# Fitting a helical minibinder to a PAS fold-4 domain

This site on a PAS fold-4 domain-containing protein from Rhodobacterales posed a problem of mixed chemistry. Leucine, methionine, isoleucine and valine side chains on its helices and strands lay beside charged residues and exposed loop backbone. A binder had to cover the nonpolar surface while compensating any polar groups that it cut off from water.

Target sequence: MLDSLKTALEDIDEARATGVALDARTAMLMSCSRDCVKLMTPNGSLRYMSRNGRCVMEIDDLNAILGKKWWSLWPDSARGMLTRAVEEASEGHCVNFVAECPTAKGRPACWDVTVIGVPDRTGVITEIMSVSALTEAPARGLTIT

Starting minibinder, 63 residues: SVAFMALMRRMYERHVKGRLEDVIEELKELEEKGEDDGDEELKEAARAYKDLAEDSRDWVYNN

Backbone model:
């Protein structure tokens, strides 16, 4: 069906319009993910959230979240964990945790989250990528590798 | 980076590969439509994206 391709192309176009620079293979794979893929600056300011991510988070308007800190979407108690995750990802580490975060409409949800730095053409990390998958697993703190 | 590739592989295996195959099939159909309609720009664009999608799949498995 052409619907899968149309969705993927719209994600790629939307990400470009926000000014995010992704290599073509990363953009292709991001556009095909079912999980919530977020791109942010190394200081946590959101630059993009994938269309499938907006669906599972129940976010209707991308522009309502652009520029906000990633941790502003989470309970205040998670702020320290998320800021540490971004810091470690900026240094080239892979960070994983499982934590509760309601959707934008207040529905309870738990997420298996992975955070990494995304290198540019020269190998320098200029973006942070977070991938959040819905899970029934129990919450657990940071694993940094 | 190694961490980035581990994340991409994890995402690919869990939720991407079935969807990526659907996208590849849709790109084949679009390439055929471009050929049938004499629309060279559509044909070449669809082929280029199809090649990229296949390359992305290979990249995940080879790294």
């Amino acid at each position: 069906m052409l619907d899968s391709l149309k969705t993927a192309l719209e994600d790629i176009d939307e990400a470009r319009a926000t000014g995010v620079a992704l290599d073509a293979r990363t953009a292709m794979l991001m556009s095909c993910s079912r999980d919530c893929v977020k791109l942010m600056t190394p200081n946590g300011s959101l630059r993009y959230m994938s269309r499938n991510g907006r669906c599972v988070m129940e976010i209707d308007d991308l522009n309502a979240i652009l520029g906000k800190k990633w941790w502003s979407l989470w309970p205040d108690s998670a702020r320290g964990m998320l800021t540490r995750a971004v810091e470690e990802a900026s240094e080239g580490h892979c960070v994983n945790f499982v934590a509760e975060c309601p959707t934008a409409k207040g529905r309870p949800a738990c997420w298996d989250v992975t955070v990494i730095g995304v290198p540019d053409r020269t190998g320098v990390i200029t973006e942070i990528m977070s991938v959040s998958a819905l899970t029934e697993a129990p919450a657990r703190g940071l694993t940094i590798t | 980076s190694v961490a980035f590739m581990a994340l991409m592989r994890r995402m690919y295996e869990r939720h991407v590969k079935g969807r990526l195959e659907d996208v590849i099939e849709e790109l084949k159909e679009l390439e055929e439509k471009g050929e049938d309609d004499g629309d060279e720009e559509l044909k070449e664009a669809a082929r280029a994206y199809k090649d990229l999608a296949e390359d992305s799949r290979d990249w995940v498995y080879n790294n």

All structures and outcomes here were computed, so they are plausible predictions that no experiment has checked. Each variant was made from the parent sequence, meaning the best design up to that point. Residues belong to the binder unless they are labelled as the target's.

## 1. M11L/E26Y/W59Q

The M11L/E26Y/W59Q variant's affinity was estimated to be far lower than that of the parent sequence. In the parent, M11 on helix 1 met target L29 and V131, E26 on helix 2 hydrogen-bonded to the backbone of target S4 and L5, and W59 on helix 3 covered target R25 and L29. The variant could not be placed reliably on the target. With all three helices altered, no single substitution could be blamed.

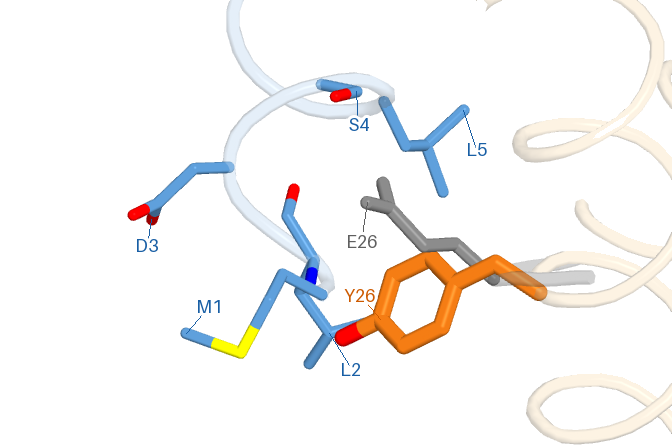
E26Y overlaid on the parent's pose, with the old side chain in gray, the new one in orange and target M1 to L5 in blue. Only one of the repeated predictions is pictured each time, with dashes for its possible hydrogen bonds; the description keeps to bonds found in a majority of the models.

## 2. S1L

Following S1L, predicted binding was reduced. S1, at the binder's N-terminus, had made no lasting contact with the target, and the leucine variant had no dependable binding mode. The contacts did not explain the loss.

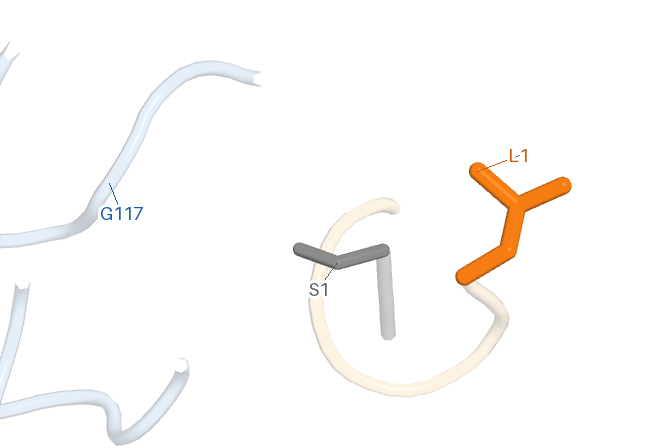
S1L overlaid on the parent's pose, with target G117.

## 3. M8R/H15F/V16P

Given M8R/H15F/V16P, the variant was expected to fall far short of the parent sequence. M8 had rested on target L29, the loop residue H15 had hydrogen-bonded to target D35, and V16 had met target L29, C32 and S33. The new complex was uncertain, but each substitution carried a plausible cost. Arginine brought charge to a nonpolar contact, phenylalanine removed a hydrogen-bonding group, and proline constrained the backbone at the start of helix 2.

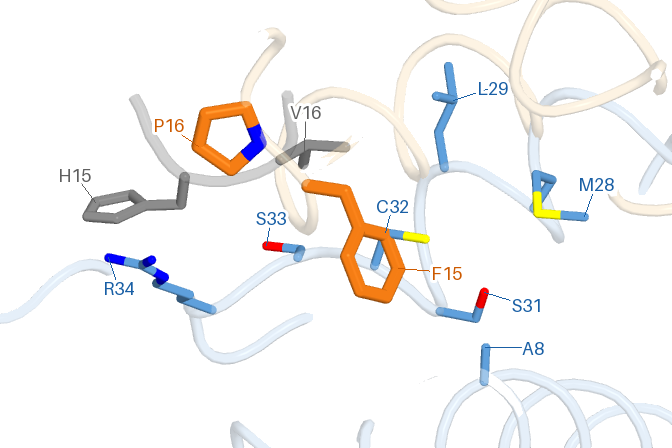
H15F and V16P overlaid on the parent's pose, with target residues including L29, C32, S33 and R34.

## 4. W59S

The W59S variant's modelled grip on the target was looser than before. The tryptophan ring had spanned target R25 and L29, and with serine no clear bound arrangement emerged. This isolated substitution suggested that the end of helix 3 benefited from a broad side chain covering that surface.

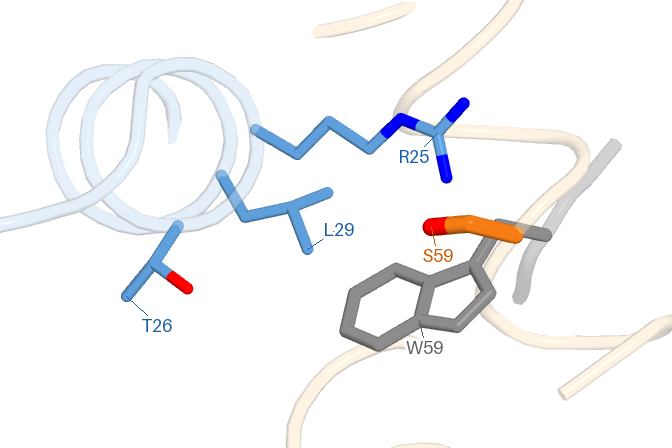
W59S with target R25, T26 and L29.

## 5. M8F/Y12L/L20I

M8F/Y12L/L20I appeared to impair binding in the model. M8 and Y12 had both leaned on target L29 from helix 1, while L20 on helix 2 had fitted against target M28 and C32. The variant's placement was unreliable. All three replacements were hydrophobic, so side-chain shape probably mattered at one or more of these positions.

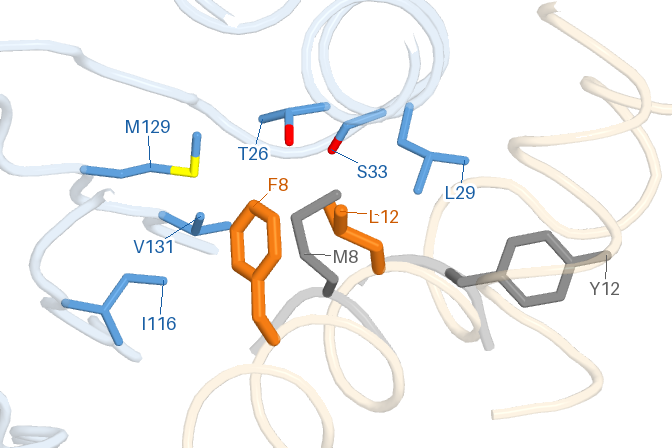
M8F and Y12L overlaid on the parent's pose, with target residues including T26, L29 and M129.

## 6. R14V

The R14V variant's affinity was estimated to be close to that of the parent sequence. R14, at the end of helix 1, had only grazed target D112, and valine found no regular partner. There seemed to be little to lose at this stage, and the starting design remained the parent.

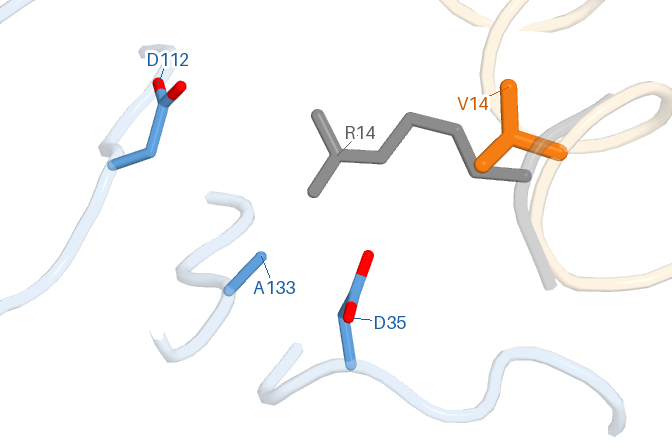
R14V with target D35, D112 and A133.

## 7. F4L/A53L

Following F4L/A53L, computed binding was greatly reduced. F4 had lain across the target's strand residues I116 and V118, and A53 on helix 3 had sat against target M28. No trustworthy complex was obtained. Leucine may have covered too little at position 4, taken too much room at position 53, or both.

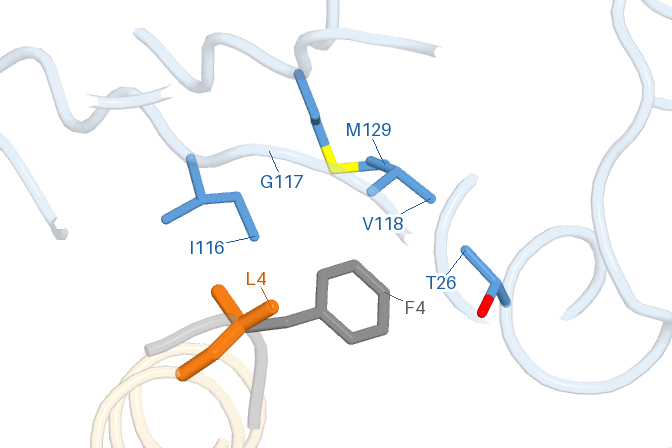
F4L overlaid on the parent's pose, with target residues including I116, G117 and V118.

## 8. A3L/E26Q/A45F

Given A3L/E26Q/A45F, the variant was expected to surpass the parent sequence in binding. F45 on helix 3 reached target L9, where alanine had made no consistent contact. Q26 hydrogen-bonded to the backbone of target M1 and L5, whereas glutamate had engaged target S4 and L5. L3, like alanine, only brushed target G92.

Added nonpolar burial and an amide able to both donate and accept hydrogen bonds were plausible contributors, but their effects could not be separated. All three substitutions were carried forward.

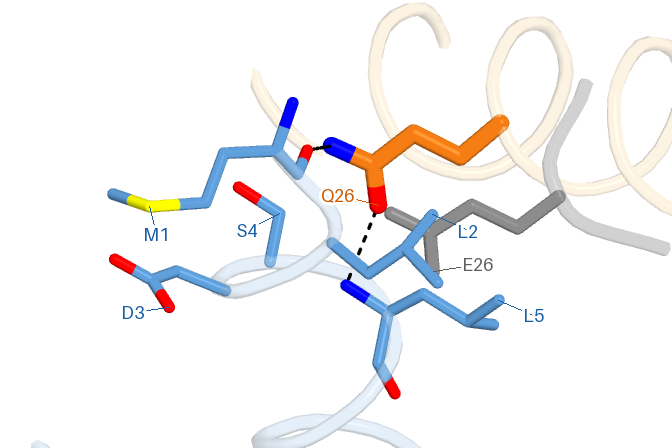
E26Q with target M1 to L5.

## 9. A53F

The A53F variant's grip was predicted to be looser than the parent's. Alanine's methyl group had tucked against target M28, and the phenylalanine variant had no well-defined placement. As the earlier variant containing A53L had also suggested, there was probably little room for a large side chain here.

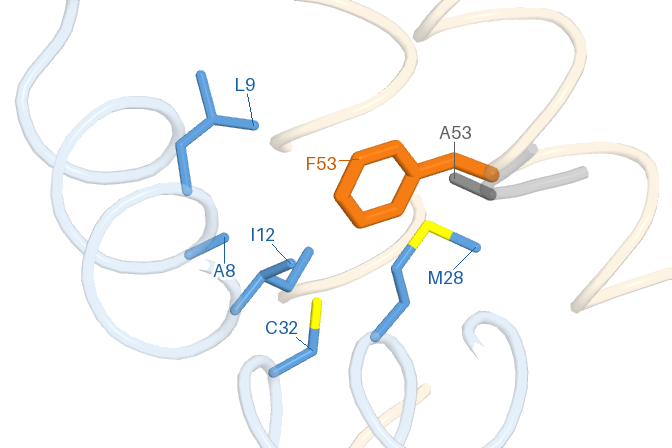
A53F with target A8, L9, I12, M28 and C32.

## 10. Q26V/L27F

Q26V/L27F appeared to impair modelled binding severely. Q26 had bonded to the target's N-terminal backbone, and its neighbour L27 had touched target L5. The variant's position was unresolved. Valine lacked a polar side chain and was less suited to a helix, while phenylalanine may have crowded target L5, but neither was tested alone.

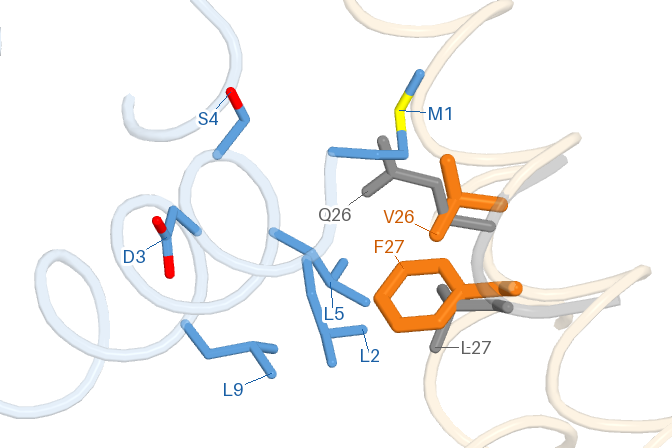
Q26V and L27F with target M1 to L5 and L9.

## 11. Q26W/W59Y

The Q26W/W59Y variant's affinity was estimated to be near that of the parent sequence. W26 lay against target M1, S4 and L5 without glutamine's hydrogen bonds, and Y59 kept target R25 but lost target L29. Elsewhere, D22 gained a salt bridge to target R34, and V23 left target S4. Gains and losses may have cancelled, and neither substitution was kept.

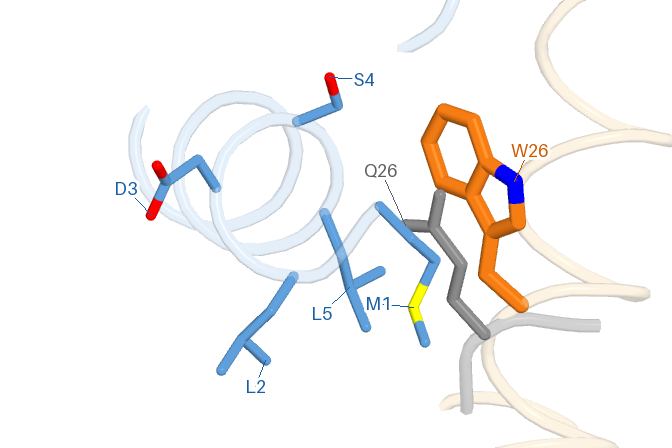
Q26W with target M1 to L5.

## 12. V23N/L27M

Following V23N/L27M, predicted binding was essentially unaltered. V23 on helix 2 had contacted target S4 and L5, whereas asparagine only skimmed target C32. M27 preserved leucine's contact with target L5. Q26 lost its backbone hydrogen bonds, while Y49 gained contacts with target L5 and M28, perhaps in compensation. The parent sequence was retained.

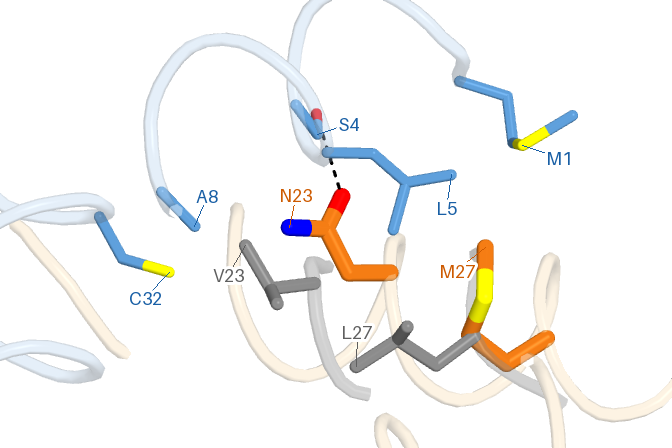
V23N and L27M with target M1, S4, L5, A8 and C32.

## 13. L7M/R10K

Given L7M/R10K, the variant was expected to bind better than the parent sequence. On helix 1, M7 kept leucine's contact with target I116 and extended to target C94, and nearby F4 picked up target G117. Neither residue at position 10 engaged the target consistently. Methionine's longer, flexible chain may have fitted the strands better, although an indirect effect of R10K could not be excluded. Both substitutions entered the parent sequence.

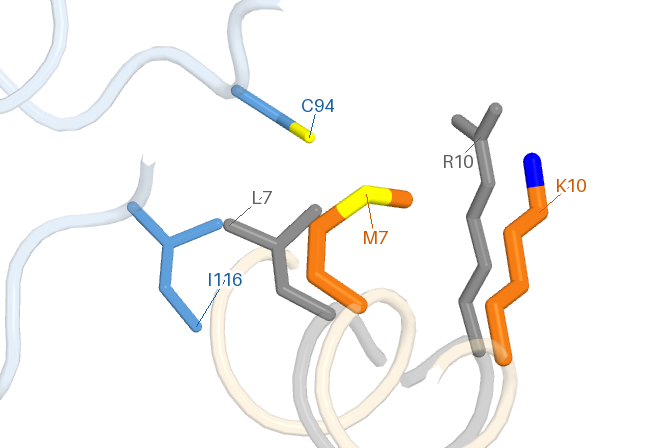
L7M and R10K with target C94 and I116.

## 14. L20E/S56N

The L20E/S56N variant's computed grip was much looser than before. L20 had covered target M28 and C32, and S56 on helix 3 had nestled among target R25, M28 and L29. The model gave no convincing complex. Burying a carboxylate against nonpolar residues was a likely cost, and asparagine may have overfilled serine's space.

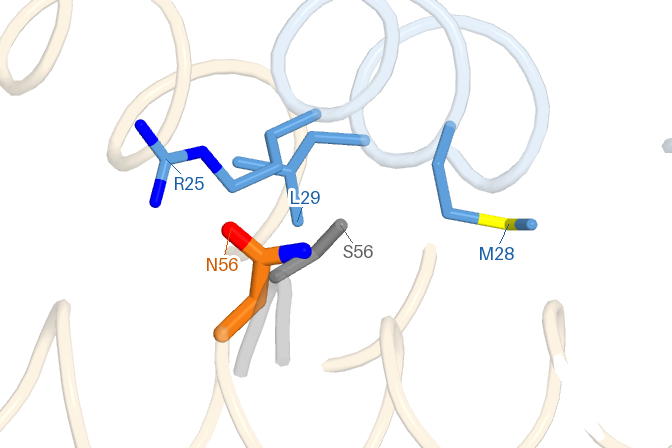
S56N overlaid on the parent's pose, with target R25, M28 and L29.

## 15. V16S/D22I

V16S/D22I appeared to have no real effect on predicted binding. S16 stayed against target C32 and traded valine's packing with target L29 and S33 for a hydrogen bond to the backbone of target L29, possibly an even exchange. Position 22 remained at the fringe of target S4 with either side chain. Neither substitution was adopted.

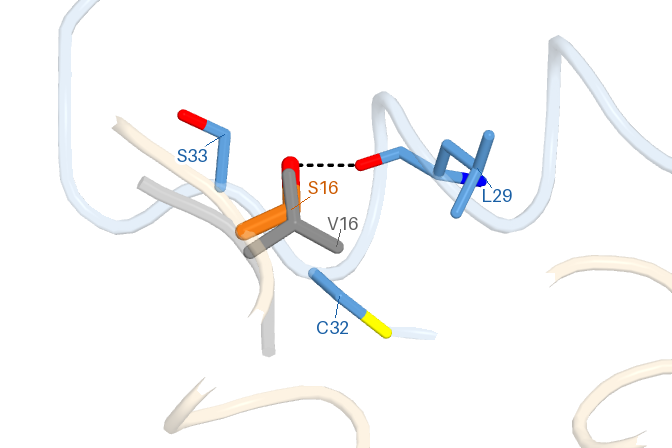
V16S with target L29, C32 and S33.

## 16. D22K/Y49W

The D22K/Y49W variant's affinity was estimated to be higher than that of the parent sequence. Y49 on helix 3 had contacted target L9, whereas tryptophan bridged target L9, I12 and M28. K22 settled against target S4, which aspartate had scarcely reached. The larger ring plausibly covered more of the nonpolar patch on the target's helices, though the gain belonged to the pair. Both were carried forward.

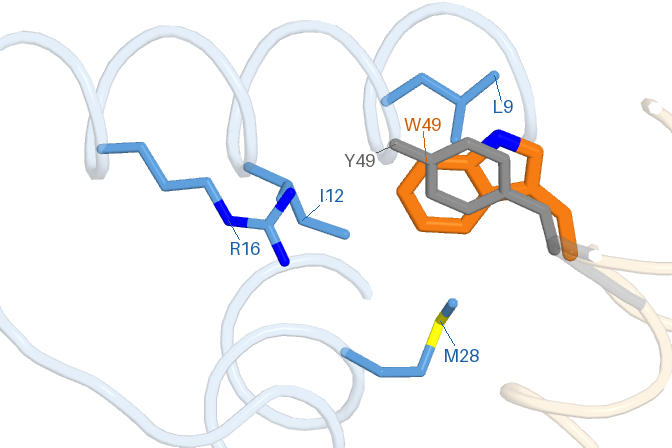
Y49W with target L9, I12, R16 and M28.

## 17. L3A/Q26K

Following L3A/Q26K, modelled binding was reduced. A3 lost leucine's marginal contact with target G92. K26 touched only target L2, giving up glutamine's hydrogen bonds and its packing against target S4 and L5, and K22 also left target S4. A weaker hold on the target's N-terminus was the likelier cause, but L3A may have contributed.

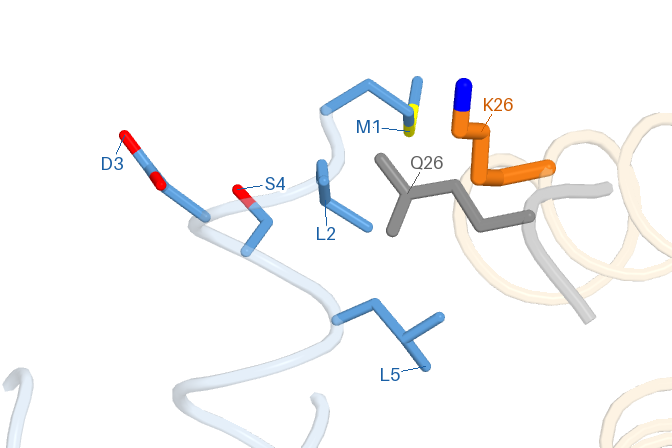
Q26K with target M1 to L5.

## 18. H15S

Given H15S, the variant was expected to surpass the parent sequence by a wide margin. In the loop between helices 1 and 2, histidine had hydrogen-bonded to target D35, pressed against target D35 and V131, and made a backbone-to-backbone hydrogen bond with target R34. Serine kept this hydrogen bonding and extended it to target S33.

Around it, R14 gained a salt bridge to target D35, M8 reached target T26 and M11 regained target L29, while M7 lost target C94. The smaller side chain probably let the binder seat more closely against the target's polar loop. H15S was kept.

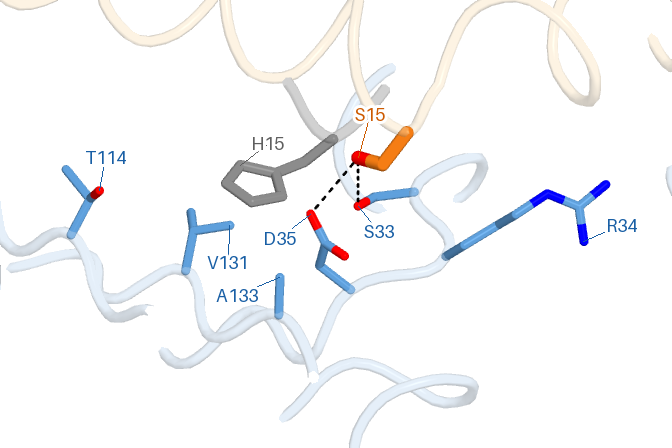
H15S with target residues including S33, R34, D35 and V131.

## 19. L20D/S56D

The L20D/S56D variant's predicted grip was far looser than the parent's. L20 and S56 had both contacted target M28, with target C32 beside the first and target R25 and L29 beside the second. The variant could not be positioned with any certainty. Stripping water from two carboxylates probably cost more than any attraction to target R25 could repay, and the parent sequence stood.

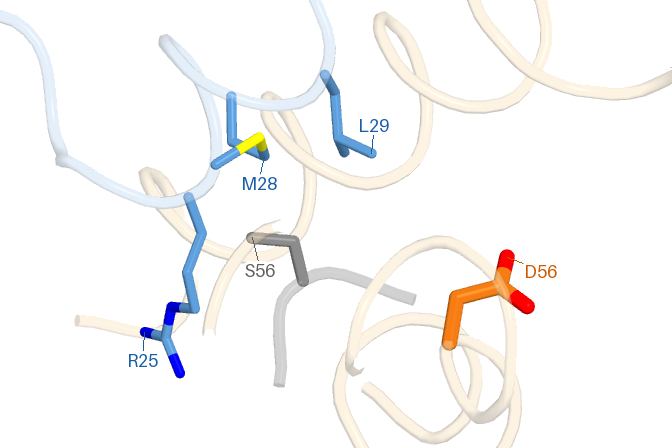
S56D overlaid on the parent's pose, with target R25, M28 and L29.

## Final design

The best design was variant 18, which carried A3L/L7M/R10K/H15S/D22K/E26Q/A45F/Y49W. It was predicted to bind far better than the starting design, and its interface was modelled with confidence.

Final sequence: SVLFMAMMRKMYERSVKGRLEKVIEQLKELEEKGEDDGDEELKEFARAWKDLAEDSRDWVYNN

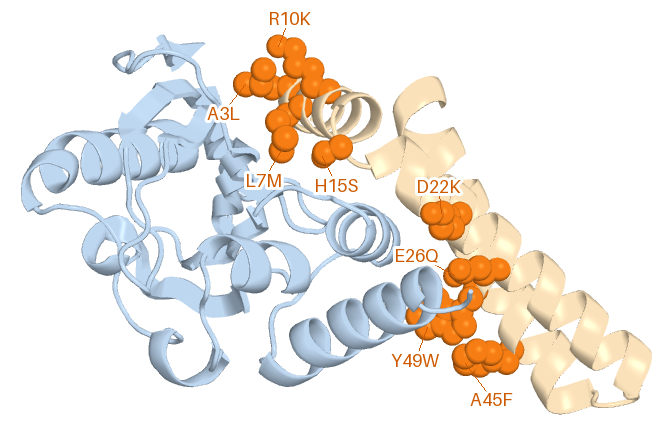
The final complex, with the target in pale blue, the binder in pale orange and side chains that differ from the start as orange spheres.

## What the target wanted from a binder

The predictions favored a close-fitting, mostly nonpolar core around target M28, L29 and C32, supplied by M8, M11, V16, L20, L52 and V60. Small residues suited positions 53 and 56, although only position 53 was tested alone. An aromatic ring at position 59 covered target R25, which also formed a salt bridge with D55.

On either side of this core, the better designs carried large hydrophobic residues. F45 and W49 covered the target's helical patch around L9, while L3, F4 and M7 covered its strands around I116.

At the polar edges, the clearest single gain came from a small hydrogen-bonding serine at position 15, facing target S33 to D35, with R14 pairing with target D35. Glutamine at position 26 suited the target's N-terminal backbone, though its hydrogen bonds were dispensable in variants that gained other contacts.

The predictions disfavored bulk at position 53 and serine at position 59. On the less direct evidence of combined substitutions, they also argued against acidic residues at positions 20 and 56, proline at position 16, and valine or lysine at position 26.